The target was aspartyl-tRNA amidotransferase from unclassified Armatimonadota.

Target sequence: MSLSNTLHEDMKQALKSKDELALSTLRLLRSSVGYARIEKGEDLTDDEVVGVISREAKKRRETIEFAEQAGRLEVAEREKAEMEVLSRYLPAQLDEAAIEAIAREVVAEVGAVDIKDRGKVMGVLMKRIRGQADGKLAGSVVEKILRG

Starting minibinder sequence: SDIEKVKELFKKLGASPETQRKIIRLFKKAGFSDDPFELYDFIMGNERRVERARLLGEDPSFADFLEFDDQ

Predicted complex (target, then binder):
């Protein structure tokens, strides 16, 4: 069963069980998958659907950070709950230590020596960890490595 | 009927006839079935996106998702 079909079946189950949070989150996500299909012009692969889910999850992470800094805790709690729903469909997320280990491998592989090589490193790194980490965190890790 | 539920939802959201036509066109292009219930779900998904934007003080425009459509 494709990931798109799984999202649809889970949305129907959320409706049946009256799980408003999951239903609302999955309705939004399925619309985002639909827009991505329009842009591509054909059905998405499962990896491409994961990409859509990852983008939606990134929006939640950014909002949680902003809302907590602003003291808007009710907003942050809703966003965290939506993030939990989205995470059901994502591959295992890498922590900072795991990202650093991979980033150091990429730095060595491409022969990067200073911050001027950041773009070269990021291009390879993001392909390698697609769907498993936030690009902002990965970028800060690479910058730390290249600055020494 | 499911069709009437869609019409009521558009009215509730204040969607202009032009916006309604754009949403239906996008829905058909998105590859969902012609089931009116799937259209209802699609509209509700877009409504949640707008609600989030308003809560966050962002522009609640469909334009970010419509830039790939016809003039």
């Amino acid at each position: 069963m494709s990931l798109s079909n799984t999202l649809h079946e889970d949305m129907k189950q959320a409706l049946k069980s009256k799980d408003e949070l999951a239903l609302s989150t999955l309705r939004l996500l399925r619309s985002s998958v639909g827009y991505a299909r329009i842009e591509k012009g054909e059905d998405l692969t499962d990896d491409e659907v994961v990409g859509v889910i990852s983008r939606e999850a990134k929006k939640r992470r950014e909002t949680i950070e902003f809302a907590e800094q602003a003291g808007r805790l009710e907003v942050a709690e809703r966003e965290k709950a939506e993030m939990e729903v989205l995470s059901r469909y994502l591959p295992a997320q890498l922590d900072e230590a795991a990202i650093e280990a991979i980033a150091r491998e990429v730095v060595a592989e491409v022969g990067a020596v200073d911050i001027k090589d950041r773009g070269k490193v990021m291009g390879v790194l993001m392909k390698r960890i697609r769907g498993q980490a936030d690009g902002k965190l990965a970028g800060s890790v690479v910058e730390k490595i290249l600055r020494g | 009927s499911d069709i009437e539920k869609v019409k009521e939802l558009f009215k509730k959201l204040g969607a202009s006839p032009e916006t309604q036509r754009k949403i239906i066109r996008l829905f058909k292009k998105a590859g969902f079935s012609d089931d009116p219930f799937e259209l209802y779900d699609f509209i509700m998904g877009n409504e949640r996106r707008v609600e989030r934007a308003r809560l966050l003080g962002e522009d609640p425009s469909f334009a970010d998702f419509l830039e790939f459509d016809d003039q």

Nothing was measured experimentally; all structures and binding effects were computational predictions.

## Variant 1: position 41

When the binder underwent D to R at position 41, its complex was predicted to form far less readily. In the starting design, the first baseline, D41 on helix 3 lay against target M11 and R27 and formed a salt bridge with R27. The variant had no reliable pose, plausibly because a longer, positive side chain now faced that arginine.

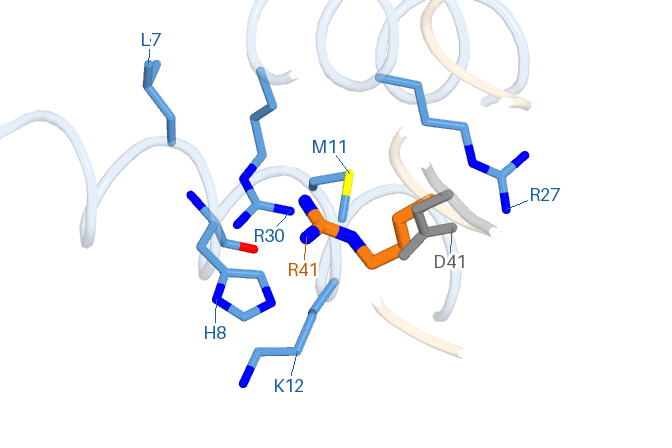
D to R at position 41, overlaid on the baseline pose, with the old side chain gray, the new one orange and target residues, including M11 and R27, blue. Only one of the repeated predictions is pictured each time, with dashes for its possible hydrogen bonds; the discussion ignores those that don't recur across predictions.

## Variant 2: position 48

Carrying R to Q at position 48, the binder was predicted to be weaker than the baseline. Glutamine kept this helix 3 position against target L28 but lost the salt bridge to target E82, which apparently mattered more than relieving repulsion from target R78. Nearby, binder R49 also lost its hydrogen bond to target S31.

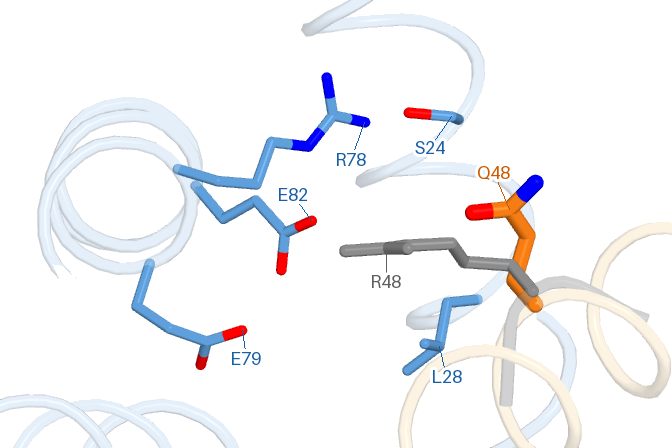
R to Q at position 48, with target L28, R78 and E82.

## Variant 3: positions 30 and 44

When the binder took on A to F at position 30 and M to Y at position 44, its modelled engagement was severely impaired. A30 on helix 2 had nestled against target G34 and I38, and M44 on helix 3 against target R27. No dependable pose emerged, and either new ring could have caused crowding.

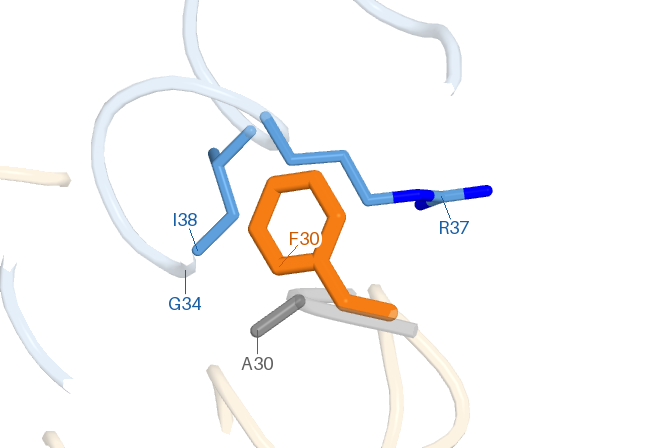
A to F at position 30, overlaid on the baseline pose beside target G34, R37 and I38.

## Variant 4: position 26

Introducing L to F at position 26 sharply lowered predicted affinity. Like leucine, phenylalanine reached from helix 2 to target Y35 and I38, although binder F32 lost contact with target G34. That small difference did not readily explain so large a drop.

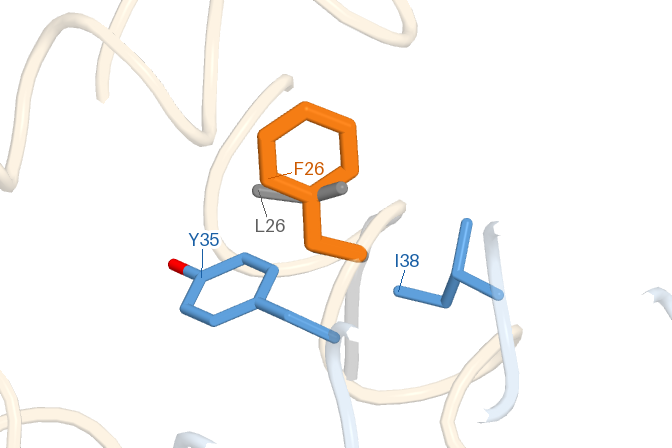
L to F at position 26, with target Y35 and I38.

## Variant 5: position 30

A to Y at position 30 was worth a look, because it greatly impaired predicted binding. Alanine's fit against target G34 and I38 gave way to an uncertain pose. Glycine has no side chain and lets a neighbouring helix approach closely, so there was probably room for a methyl group but not a ring.

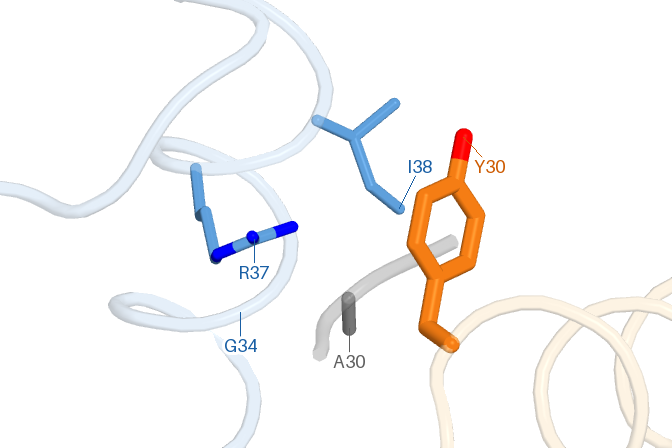
A to Y at position 30, superimposed on the baseline pose near target G34, R37 and I38.

## Variant 6: position 30

With A to D at position 30, the complex was expected to form much less readily. The binder could not be placed with confidence. Although smaller than tyrosine, aspartate would have brought a charge against target G34 and I38, where shedding its surrounding water was probably costly.

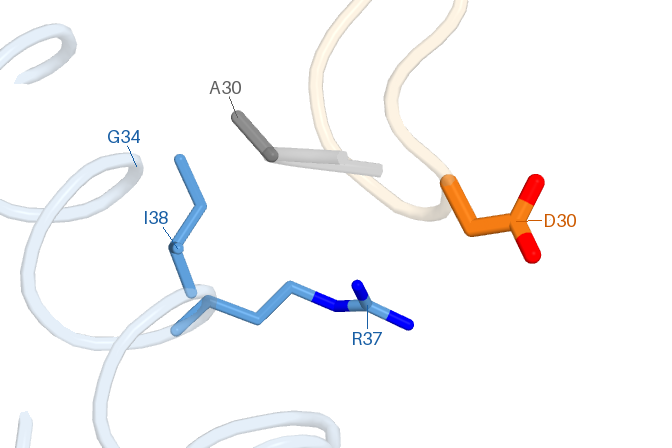
A to D at position 30, overlaid on the baseline pose with target G34, R37 and I38.

## Variant 7: position 30

Carrying A to P at position 30, the binder was modelled as weaker than the baseline. Proline made no lasting target contact, and the pose shifted: binder K29 left target I38, while binder F32 moved from target R30 and G34 onto I38. Proline lacks a backbone amide hydrogen and may have distorted helix 2.

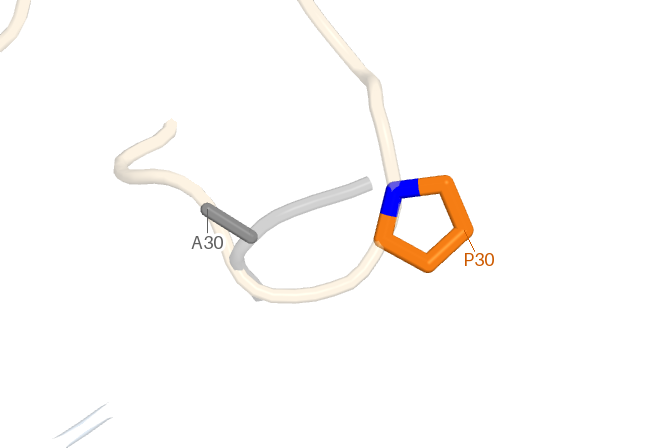
A to P at position 30, with the old binder laid onto the new pose and no target residue near enough to draw.

## Variant 8: position 30

Once the binder took on A to Q at position 30, its predicted engagement was heavily impaired. No convincing pose remained. Glutamine is neutral and comfortable in helices, which suggested that size alone could spoil the fit against target G34 and I38.

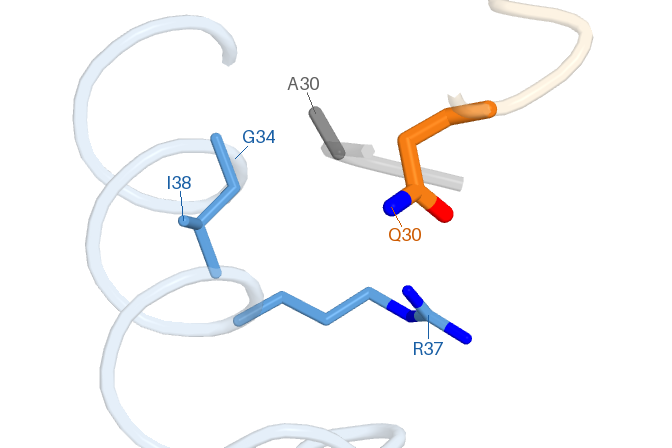
A to Q at position 30, set on the baseline pose beside target G34, R37 and I38.

## Variant 9: position 49

Introducing R to I at position 49 raised predicted affinity, and this variant became the baseline. On helix 3, R49 had touched target L28 and Y35 and hydrogen-bonded to target S31 and S32. Isoleucine kept only the L28 contact, while binder F42 gained a backbone hydrogen bond with target S31. A compact hydrophobic group may have suited L28 better, since arginine's hydrogen bonds must repay the cost of partly burying its charge.

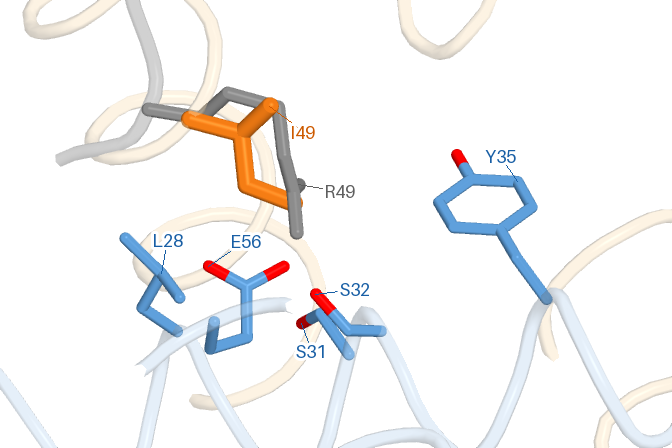
R to I at position 49, with target L28, S31, S32 and Y35.

## Variant 10: position 38

E to I at position 38 merited a look, because it greatly weakened computed binding. On helix 3, E38 had rested against target H8 and formed a salt bridge with target R30. The variant lacked a trustworthy pose, perhaps because isoleucine could not replace that charge pairing.

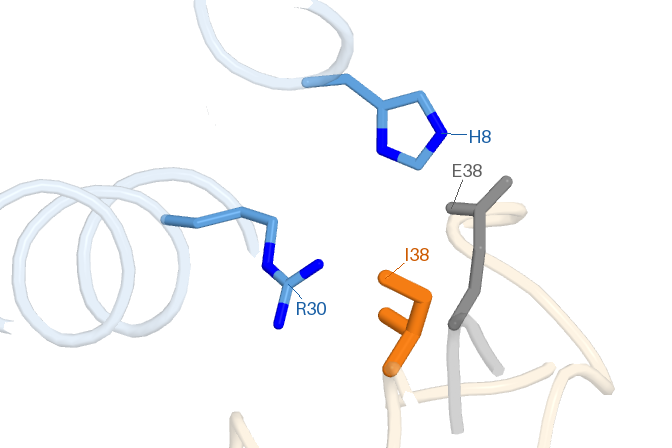
E to I at position 38, with target H8 and R30.

## Variant 11: position 44

After M to F at position 44, the complex was predicted to form far less readily. Binder M44 had lain against target R27, whereas the variant could not be placed reliably. Flexible methionine may have followed the arginine's shape in a way that a rigid ring could not.

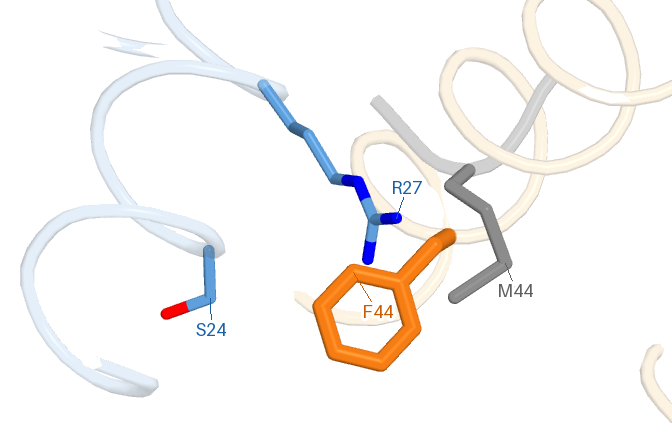
M to F at position 44, with target S24 and R27.

## Variant 12: position 26

Carrying L to E at position 26, the binder was expected to be much weaker than the baseline. Binder L26 had touched target I38, and glutamate left the pose unresolved. A charge probably suited that hydrophobic contact poorly, though the earlier phenylalanine suggested that shape mattered too.

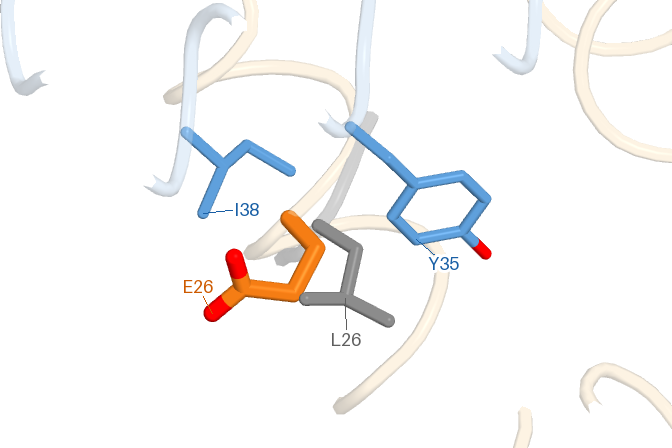
L to E at position 26, overlaid on the baseline pose near target Y35 and I38.

## Variant 13: position 32

When the binder took on F to V at position 32, its computed engagement was severely impaired. From a binder loop, F32 had covered target R30 and G34. Valine yielded no reliable pose and was probably too short to span the same surface.

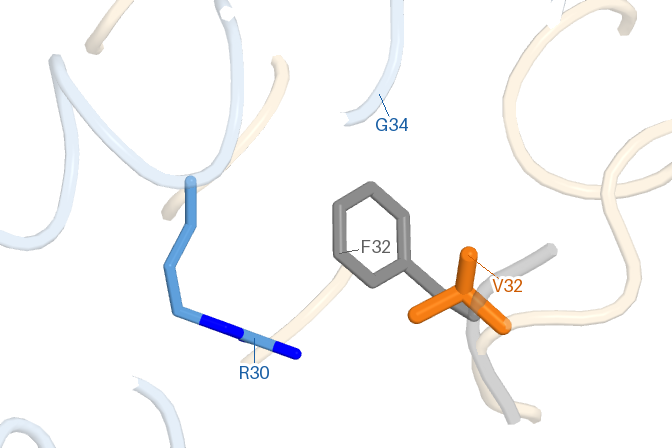
F to V at position 32, superimposed on the baseline pose with target R30 and G34.

## Variant 14: positions 38 and 56

Introducing E to R at position 38 and L to A at position 56 steeply lowered predicted affinity. The pose became uncertain. The first mutation reversed the charge facing target R30, and the second shortened a helix 3 side chain that had touched target T63. Their separate effects could not be told apart.

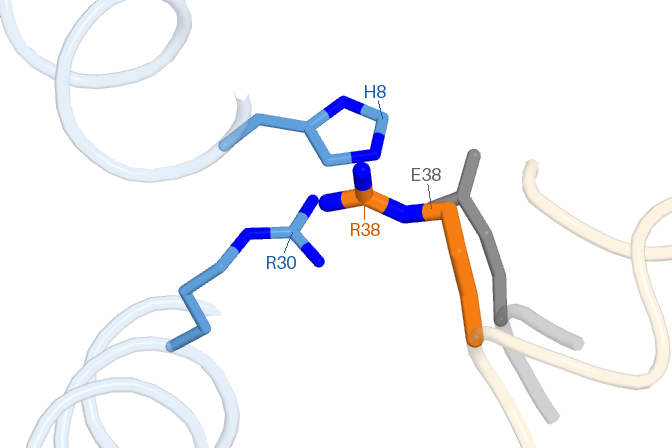
E to R at position 38, overlaid on the baseline pose beside target H8 and R30.

## Variant 15: positions 65 and 69

F to L at position 65 with D to K at position 69 was worth a look, because it improved predicted binding. Both helix 4 mutations entered the baseline. Binder F65 had made a backbone hydrogen bond with target Y35, but L65 made no persistent contact. Conversely, K69 lay against Y35, where D69 had found no steady partner. Binder D41 also stopped packing against target R27, while keeping the salt bridge. Lysine's long, positive side chain may have suited the aromatic ring, but neither mutation was tested alone.

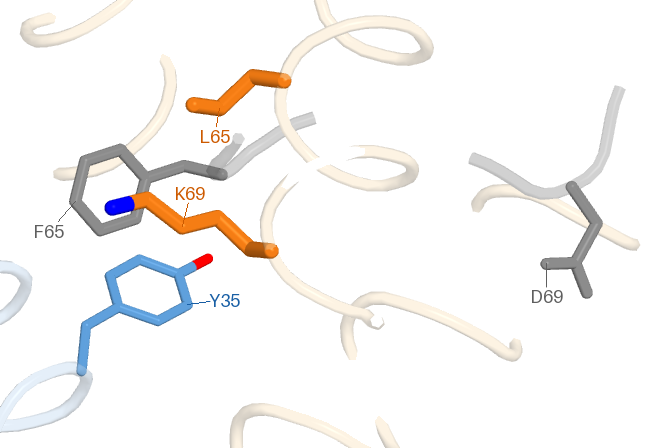
F to L at position 65 and D to K at position 69, with target Y35.

## Variant 16: positions 48 and 52

With R to K at position 48 and R to M at position 52, the complex was expected to form much less readily. Binder R48 had bonded to target S24 and E82, and R52, also on helix 3, had formed salt bridges with target E79 and E82. No dependable pose remained. Lysine's shorter reach, methionine's lack of charge, or both may have broken this network.

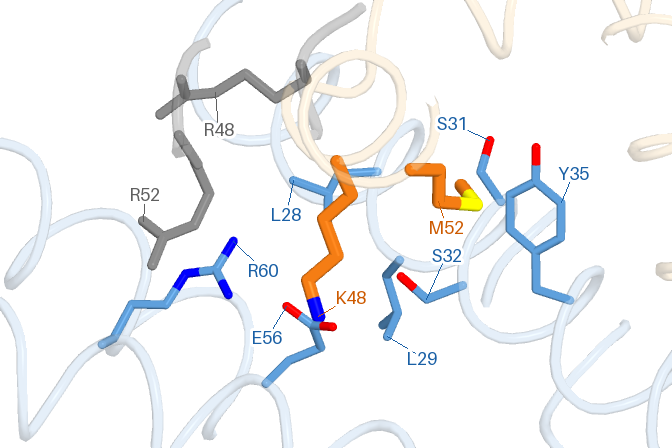
R to K at position 48 and R to M at position 52, overlaid on the baseline pose with target residues including L28, E56 and R60.

## Variant 17: position 41

Carrying D to N at position 41, the binder was predicted to be stronger than the baseline, which it replaced. Asparagine stayed against target M11 and exchanged the salt bridge with target R27 for a hydrogen bond. Binder F32 and F37 gained contacts with target G34 and K12, respectively. Unlike arginine, asparagine kept aspartate's size and could accept a bond from R27, and its neutrality may have eased burial beside M11.

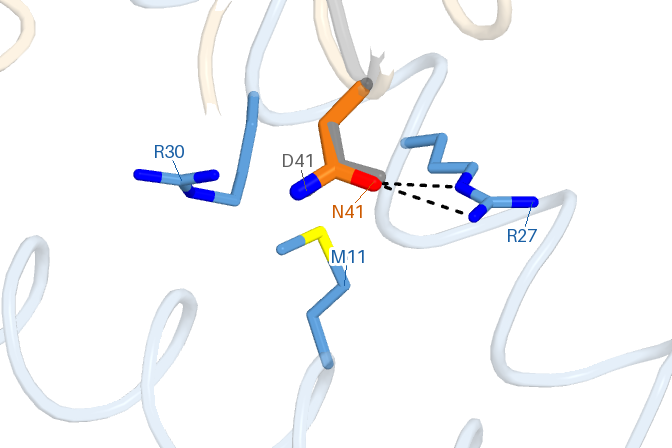
D to N at position 41, with target M11, R27 and R30.

## Variant 18: position 23

When the binder took on I to F at position 23, its modelled engagement was greatly impaired. I23 on helix 2 had made no consistent target contact, yet the variant had no credible pose. The contacts offered no explanation, though the ring may have disturbed the binder's own packing.

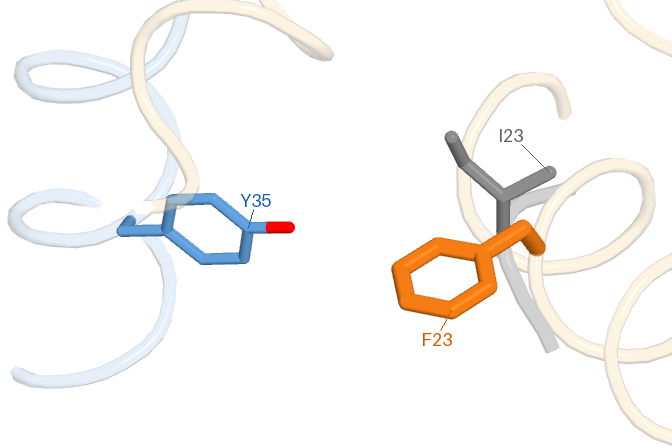
I to F at position 23, overlaid on the baseline pose with target Y35.

## What the predictions favored

The best design was variant 17, combining R to I at position 49, F to L at position 65, D to K at position 69 and D to N at position 41. It had a confidently modelled interface and was predicted to bind far better than the starting design.

Final sequence: SDIEKVKELFKKLGASPETQRKIIRLFKKAGFSDDPFELYNFIMGNERIVERARLLGEDPSFADLLEFKDQ

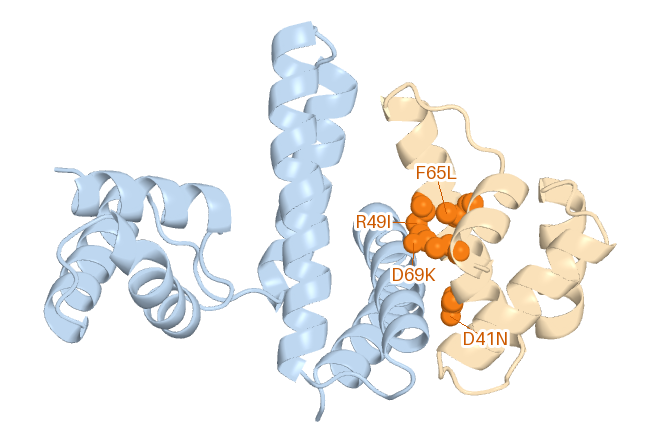
The final complex, with the target pale blue, the binder pale orange and the mutated side chains as orange spheres.

Binder helix 3 carried most of the interface. There, the predictions favored a small neutral amide at 41, flexible methionine at 44 and a compact hydrophobic residue at 49. They also favored keeping glutamate at 38 opposite target R30, and the arginines at 48 and 52 opposite target E82 and E79, although 52 was never changed alone. Around target G34, Y35 and I38, they preferred binder leucine at 26, alanine at 30 and phenylalanine at 32, plus leucine at 65 and lysine at 69 as a pair.

The predictions argued against bulk, charge or proline at binder position 30, rings at 23, 26 or 44, an acid at 26, a short side chain at 32, arginine at 41, and giving up the salt bridges at 38 and 48.